# Side-chain changes in a minibinder against 6,7-dimethyl-8-ribityllumazine synthase

The target was 6,7-dimethyl-8-ribityllumazine synthase from Pseudomonadota.

Target sequence: MNQSSTNFTPATQRIAFLHATWHQDIVLNCLDGFKKELISRGYDVALIDVISVPGAFEIPLQAKLLAKSGRYSAIAGSALVVDGGIYRHDFVAQTVCNALMQIQLETEVPVVTAVLTPHNFHEHGEHVEYYSHHFIKKGVELANACDQAIQLTEQAKMNLS

Starting binder: SEYTPLEQEIARLSDQADAYLEQLYEYSQQGVSDDAPEVQEVYKKMSAVLKKLKEAYKEWLAQ

The predicted pose of the binder on its target:
């Protein structure tokens, strides 16, 4: 039987998960939530490539290279951006997100992000613990966004071809 | 995709933790010292919630 909505097969979708290593103990909780949610949707975690970069500013170039490779159905990026560097954290996050939007439009590969800029982040134990759990939740949200973006992009390409 | 009792508990604990973090932010905006008794009480309550949340997420991720 021929159907106009395609045979979307989550198990064949390859995804790149880019993360900053700054506060990576917190950020990698995003990957935990991300993987768990995608598994529940039928994705194969063996097809999730995890790539570390030094900081949030390094995410866009790597995302572009990965998107242009033709290997990935989507790129996911995650970072915790706090004050204490040379640049303000909101400027860094906005610059990264703007660049990732441009890459998405240029390559037609979905790029989804969980780049957080917490207000008043302390290296205090309770703040670290809070964001550790918060990033698990963000990972679940990111997986949902990723799955929806892949499906929407695949449907649009099929309908317009 | 109904929420299980564990997922409901995680959501409740997350809401509580969010509220405590908001209180800490408000104290900070008012210039209240972290050493103030009222701030220390919020940290104590938040720590208790975070311990429960840690155990709940550990269980959830293991499923």
């Amino acid at each position: 039987m021929n159907q106009s909505s395609t045979n979307f097969t989550p198990a064949t979708q390859r995804i790149a998960f880019l993360h900053a290593t700054w506060h990576q103990d917190i950020v990698l909780n995003c990957l935990d939530g991300f993987k768990k949610e995608l598994i529940s949707r039928g994705y194969d975690v063996a097809l999730i490539d995890v790539i570390s970069v030094p900081g949030a500013f390094e995410i866009p170039l790597q995302a572009k290279l990965l998107a242009k490779s033709g290997r990935y159905s989507a790129i996911a990026g995650s970072a915790l951006v706090v004050d204490g560097g040379i640049y303000r954290h909101d400027f860094v996050a906005q610059t990264v997100c703007n660049a990732l939007m441009q890459i998405q439009l240029e390559t037609e590969v979905p790029v989804v992000t969980a780049v957080l800029t917490p207000h008043n982040f302390h290296e205090h134990g309770e703040h670290v613990e809070y964001y550790s759990h918060h990033f698990i939740k963000k990972g679940v949200e990111l997986a949902n966004a990723c799955d929806q973006a892949i499906q929407l992009t695949e449907q649009a390409k099929m309908n317009l071809s | 995709s109904e929420y299980t009792p564990l997922e409901q508990e995680i959501a409740r604990l997350s809401d509580q933790a969010d509220a405590y973090l908001e209180q800490l932010y408000e104290y900070s905006q008012q210039g209240v010292s972290d050493d103030a008794p009222e701030v220390q009480e919020v940290y104590k309550k938040m720590s208790a919630v975070l311990k429960k949340l840690k155990e709940a997420y550990k269980e959830w991720l293991a499923q």

All structures and outcomes here came from comparing computed models of the complex, and none was measured.

## Glycine in place of Ala17

Ala17, in the binder's first helix, rested against target Tyr130. With glycine there, the predicted call was sharply reduced binding relative to the starting design. No reliable bound arrangement emerged. Glycine removes the methyl group and tends to loosen helices, and either effect could have been responsible.

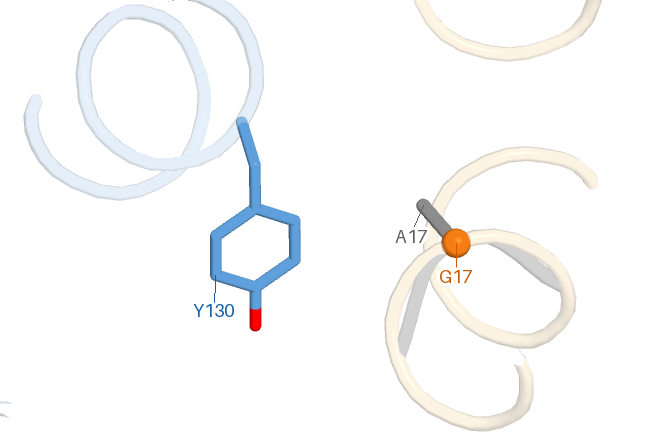
Glycine (orange) in place of Ala17 (gray), overlaid on the earlier pose, with target Tyr130 in blue. Throughout, dashed lines are the polar contacts of just the one model drawn; the discussion ignores those that don't recur across predictions.

## Phenylalanine in place of Trp60

Trp60, in the binder's second helix, lay against target Lys36 and Val140 and made a backbone hydrogen bond with that lysine. Predicted binding strength for the phenylalanine variant was far lower than for the current lead. The binder could not be placed with confidence, perhaps because the smaller ring covered too little of this patch.

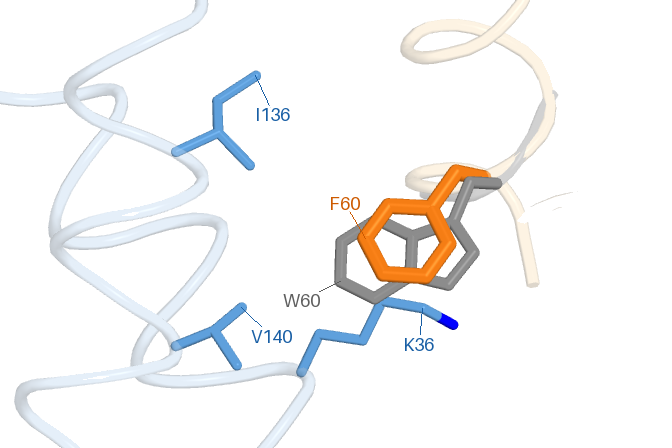
Phenylalanine in place of Trp60, overlaid on the earlier pose beside target Lys36, Ile136 and Val140.

## Valine in place of Leu61

Binder Leu61 touched target Asp32. The computed outcome of putting valine there was a large loss in engagement of the target, with no dependable pose. Valine is shorter and branches close to the backbone, so it may have cost both reach and helix stability.

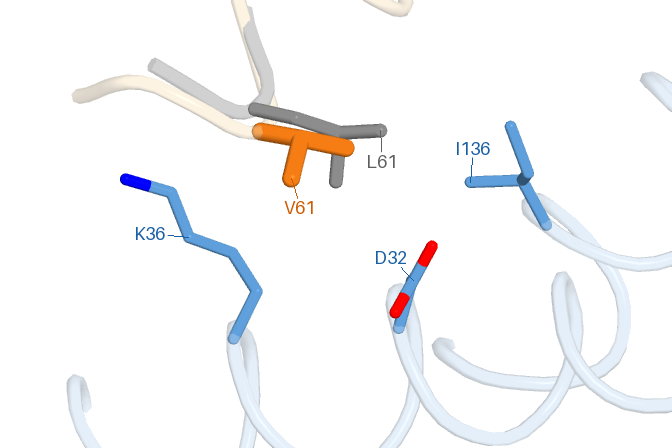
Valine in place of Leu61, with target Asp32, Lys36 and Ile136.

## Proline in place of Leu61

The same leucine beside target Asp32 next became proline. Once this change was made, the modelled interaction was severely undermined, and the binder's position was uncertain. Proline lacks the backbone NH that a helix uses, and probably distorted the turn carrying binder Trp60.

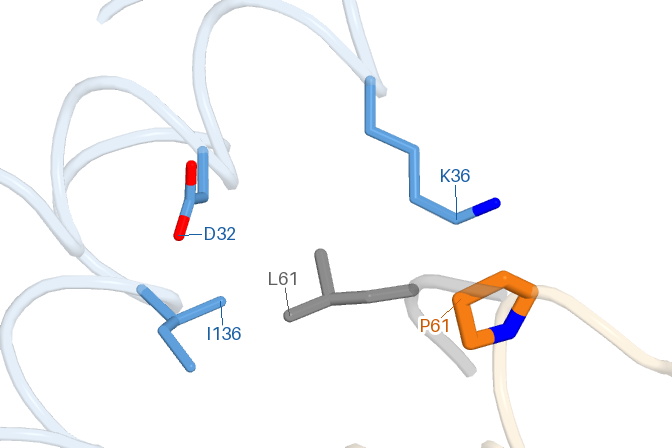
Proline in place of Leu61, overlaid on the earlier pose near target Asp32, Lys36 and Ile136.

## Glutamate in place of Ser28

Ser28, in the binder's first helix, formed a hydrogen bond with target Asn120. Modelling glutamate there suggested better binding, and this design became the current lead. Glu28 lay against Asn120 instead of hydrogen bonding to it, while binder Asp18 gained packing against target Tyr130. The longer side chain may have reached this polar target loop more comfortably.

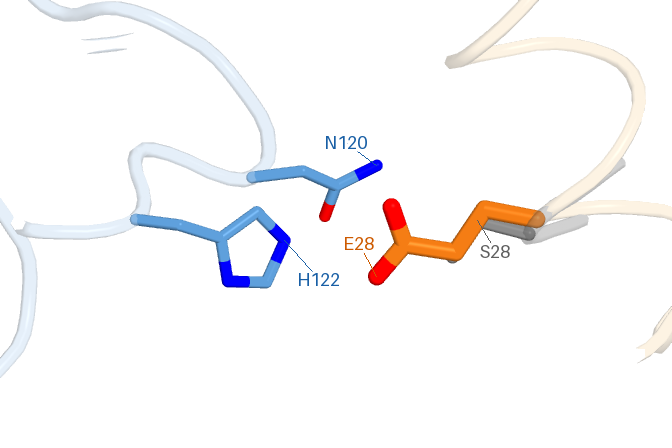
Glutamate in place of Ser28, with target Asn120 and His122.

## Leucine in place of Met46

Met46, in the binder's second helix, contacted target Tyr130. In the presence of leucine, predicted binding appeared greatly diminished. There was no trustworthy pose to inspect, but a branched side chain may have fitted poorly where flexible methionine had been accommodated.

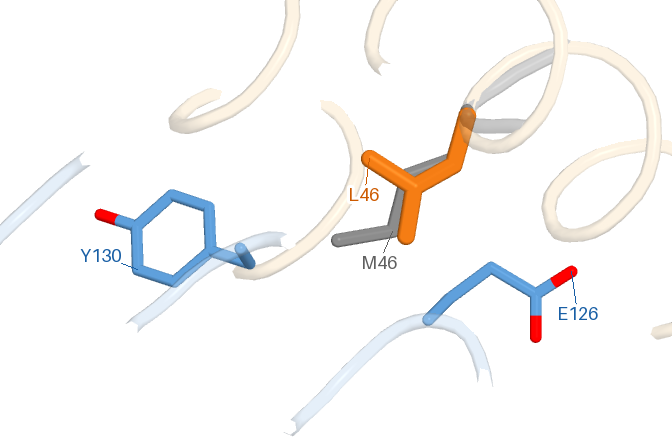
Leucine in place of Met46, overlaid on the earlier pose beside target Glu126 and Tyr130.

## Aspartate in place of Ser14

Ser14, in the binder's first helix, had no consistent contact with the target. For aspartate, the predicted call was reduced binding. Asp14 only grazed target Lys137, and binder Asp18 lost a salt bridge to that lysine. Two carboxylates a turn apart may have repelled each other, though the lost bridge was not necessarily the cause.

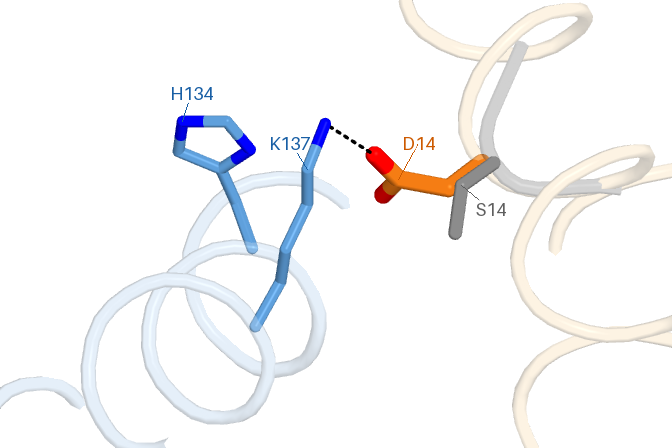
Aspartate in place of Ser14, with target His134 and Lys137.

## Methionine in place of Leu21

Leu21, in the binder's first helix, sat against target Tyr130 and Tyr131. Computed binding strength for the methionine variant was higher than for the current lead, so the change was kept alongside Glu28. Met21 retained both tyrosines and also reached target His127, although binder Met46 lost touch with target Tyr130. An unbranched, flexible chain probably fitted better among these rings.

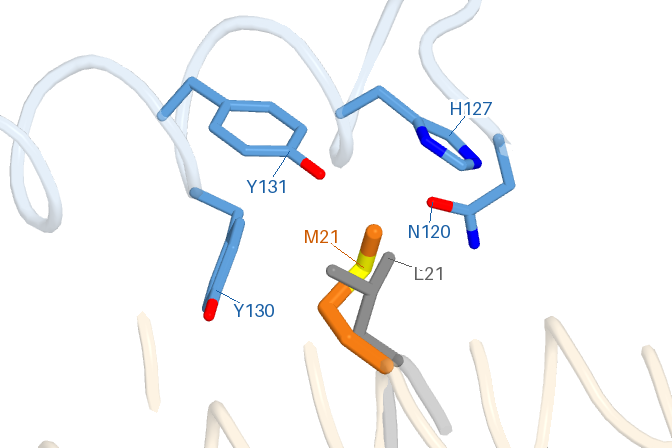
Methionine in place of Leu21, with target Asn120, His127, Tyr130 and Tyr131.

## Arginine in place of Lys54 and phenylalanine in place of Leu61

Both changes fell in the binder's second helix, where Lys54 touched target His133 and Leu61 by now touched target Asp32 and Lys36. The predicted outcome for engagement of the target was an improvement, and both were carried forward.

Arg54 kept the His133 contact and formed a salt bridge with target Glu129. Phe61 spread across target Asp32, Gly33, Lys36 and Ile136, and binder Ser47 gained a hydrogen bond to target Glu126. The charge pair and the broader ring were both plausible contributors, but their effects could not be separated.

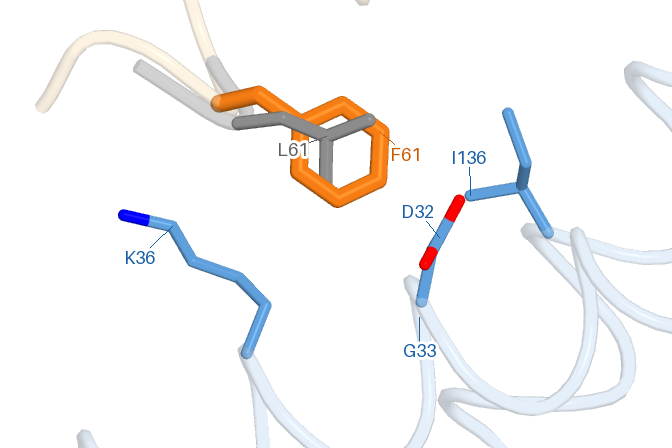
Phenylalanine in place of Leu61, with target Asp32, Gly33, Lys36 and Ile136.

## Phenylalanine in place of Met21 and lysine in place of Arg54

Binder Met21 lay among target His127, Tyr130 and Tyr131, while binder Arg54 paired with target Glu129 and touched His133. Once both changes were made, the predicted interaction was badly undermined, leaving no credible pose. A rigid ring may have crowded the target's aromatics, and lysine may have given up the salt bridge, but neither could be blamed alone.

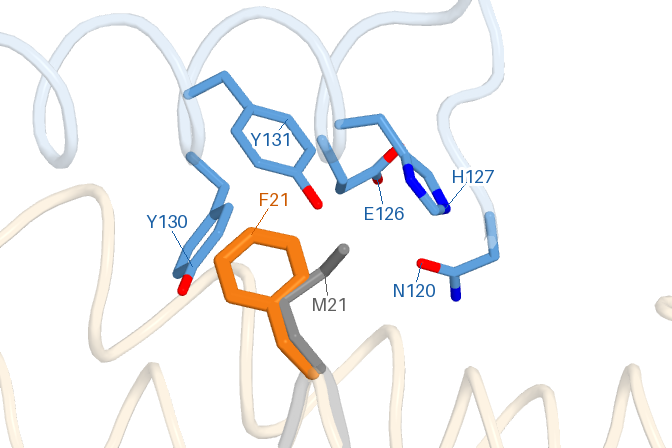
Phenylalanine in place of Met21, overlaid on the earlier pose near target His127, Tyr130 and Tyr131.

## Glutamate in place of Asp18

Asp18, in the binder's first helix, leaned on and hydrogen bonded to target Tyr130, and formed a salt bridge with target Lys137. Modelling glutamate there suggested essentially unchanged binding, and the current lead kept its aspartate. Glu18 still touched Tyr130 but made neither polar interaction, which suggested that those bonds were dispensable here.

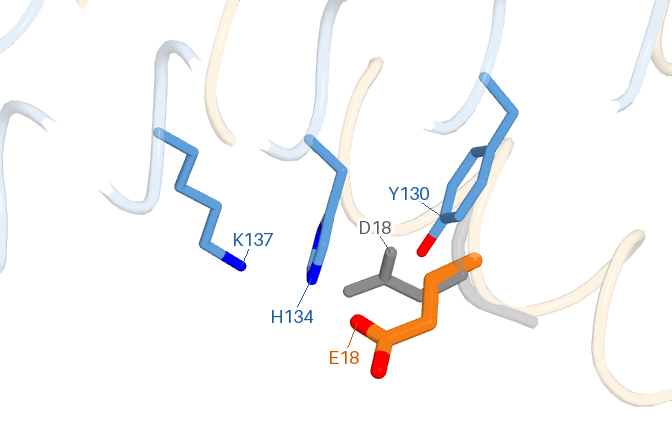
Glutamate in place of Asp18, with target Tyr130, His134 and Lys137.

## Histidine in place of Arg54

Binder Arg54 bridged to target Glu129 and rested on target His133. In the presence of histidine, modelled binding appeared diminished. His54 kept the His133 contact but lost the salt bridge, and binder Ser47 lost its hydrogen bond to target Glu126. A new backbone hydrogen bond between binder Gln63 and target Lys36 did not compensate. Shorter and mostly neutral, histidine was probably a poor partner for Glu129.

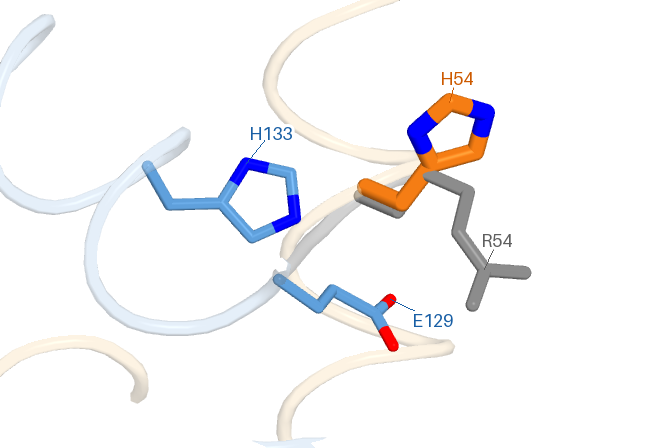
Histidine in place of Arg54, with target Glu129 and His133.

## Asparagine in place of Tyr43

Tyr43, in the binder's second helix, covered target Glu126 and His127 and hydrogen bonded to the latter. With asparagine, the predicted call was weaker binding. Asn43 merely brushed Glu126, apparently too short to replace either the ring's packing or the hydroxyl's reach.

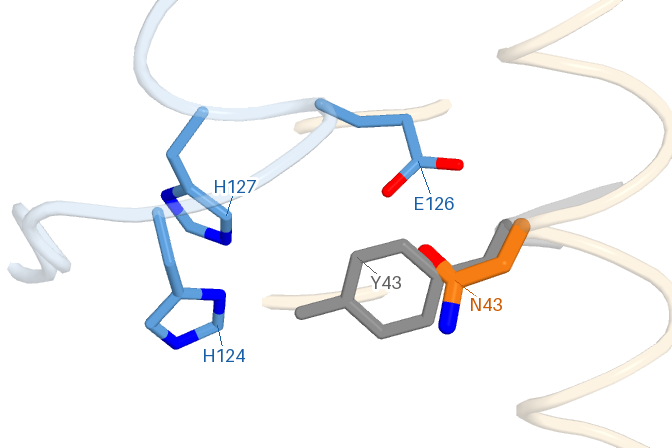
Asparagine in place of Tyr43, with target His124, Glu126 and His127.

## Methionine in place of Tyr57

Tyr57, further along the same binder helix, pressed against target His133 and Ile136. Expected binding strength for the methionine variant was lower than for the current lead. Met57 held on to Ile136 but lost His133, suggesting that a broad ring was better at spanning the two.

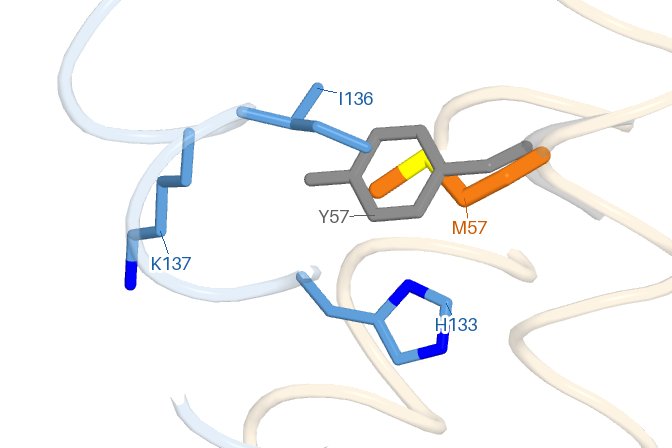
Methionine in place of Tyr57, with target His133, Ile136 and Lys137.

## Proline in place of Asp15

Asp15, midway along the binder's first helix, made no lasting target contact. The computed outcome of proline there was a large loss of engagement, without a well-defined complex. Lost contacts could not explain this. More likely, proline disrupted the helix that presented binder Ala17, Asp18 and Met21.

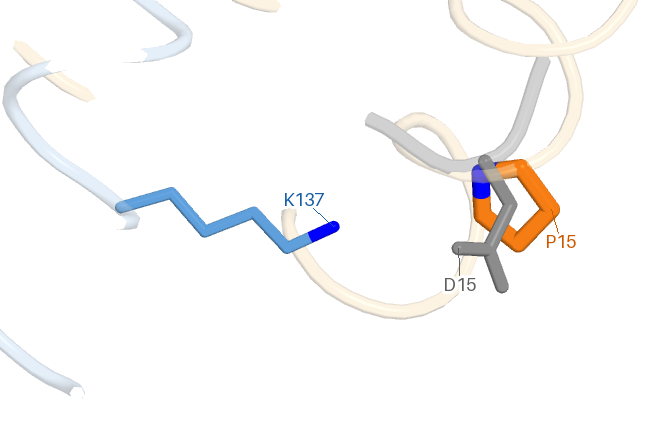
Proline in place of Asp15, overlaid on the earlier pose near target Lys137.

## Phenylalanine in place of Leu50

Leu50, in the binder's second helix, nestled among target Glu126, Glu129 and Tyr130. Once phenylalanine was introduced, the modelled interaction was heavily undermined. The binder shifted, bringing Phe50 against target Phe57 and Phe91. Binder Glu28 lost a hydrogen bond it had been making to target His122, and binder Arg54 came away from target His133. The ring was probably too bulky for the original site.

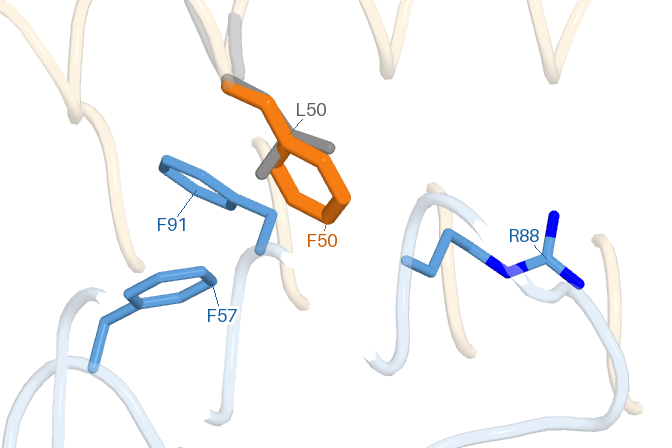
Phenylalanine in place of Leu50, with the old binder overlaid on the new pose near target Phe57, Arg88 and Phe91.

## Lysine in place of Leu50

This design put lysine where the same leucine met target Glu126, Glu129 and Tyr130. Modelling it suggested much poorer binding, and no convincing pose was found. Despite the nearby glutamates, the position seemed to need snug nonpolar packing, and partly burying a charge may have been too costly.

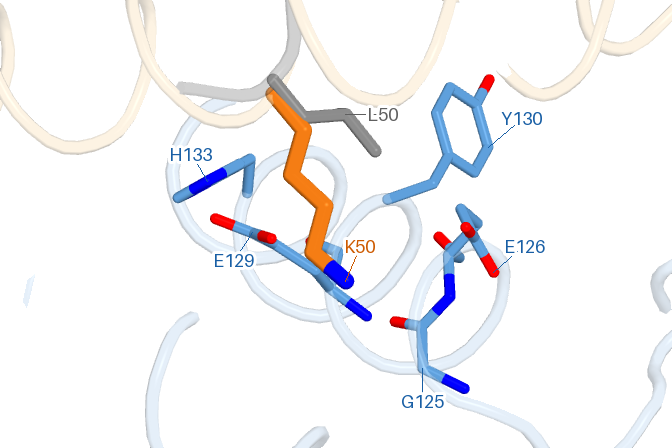
Lysine in place of Leu50, overlaid on the earlier pose near target Glu126, Glu129, Tyr130 and His133.

## The resulting design and what the predictions favored

The best design combined glutamate in place of Ser28, methionine in place of Leu21, arginine in place of Lys54 and phenylalanine in place of Leu61. It was predicted to bind far better than the start, with a confidently modelled interface.

Final binder: SEYTPLEQEIARLSDQADAYMEQLYEYEQQGVSDDAPEVQEVYKKMSAVLKKLREAYKEWFAQ

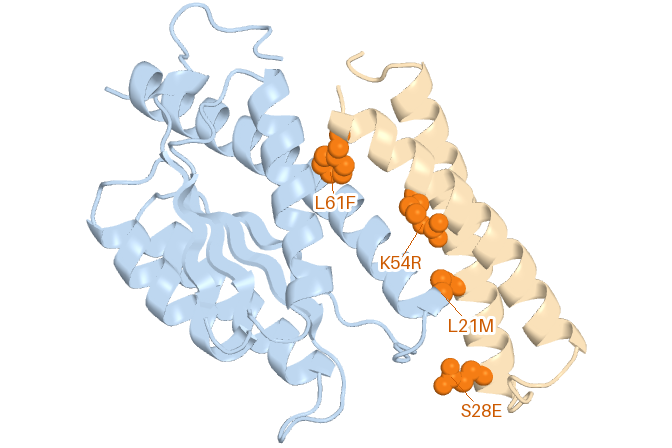
The whole final complex, with the target pale blue, the binder pale orange and the side chains that differ from the start as orange spheres.

The predictions favored a close, largely nonpolar fit along the target helix bearing Tyr130. On the binder, that meant small Ala17, flexible Met21 and Met46, and medium-sized, aliphatic Leu50. They also favored aromatics on either side of this core: binder Tyr43 at target His127, Tyr57 across target His133 and Ile136, and Trp60 and Phe61 around target Lys36.

Among the binder's polar positions, the models preferred long side chains, with Glu28 at the target loop containing Asn120 and His122, and Arg54 facing target Glu129. The gain from Arg54 and Phe61 was seen only as a pair. Binder position 18 accepted either acidic residue.

The predictions argued against proline in either binder helix, even away from the interface, and against glycine at 17 or aspartate at 14. They also disfavored leucine at 46, a ring or positive charge at 50, and smaller side chains at 43, 57, 60 and 61.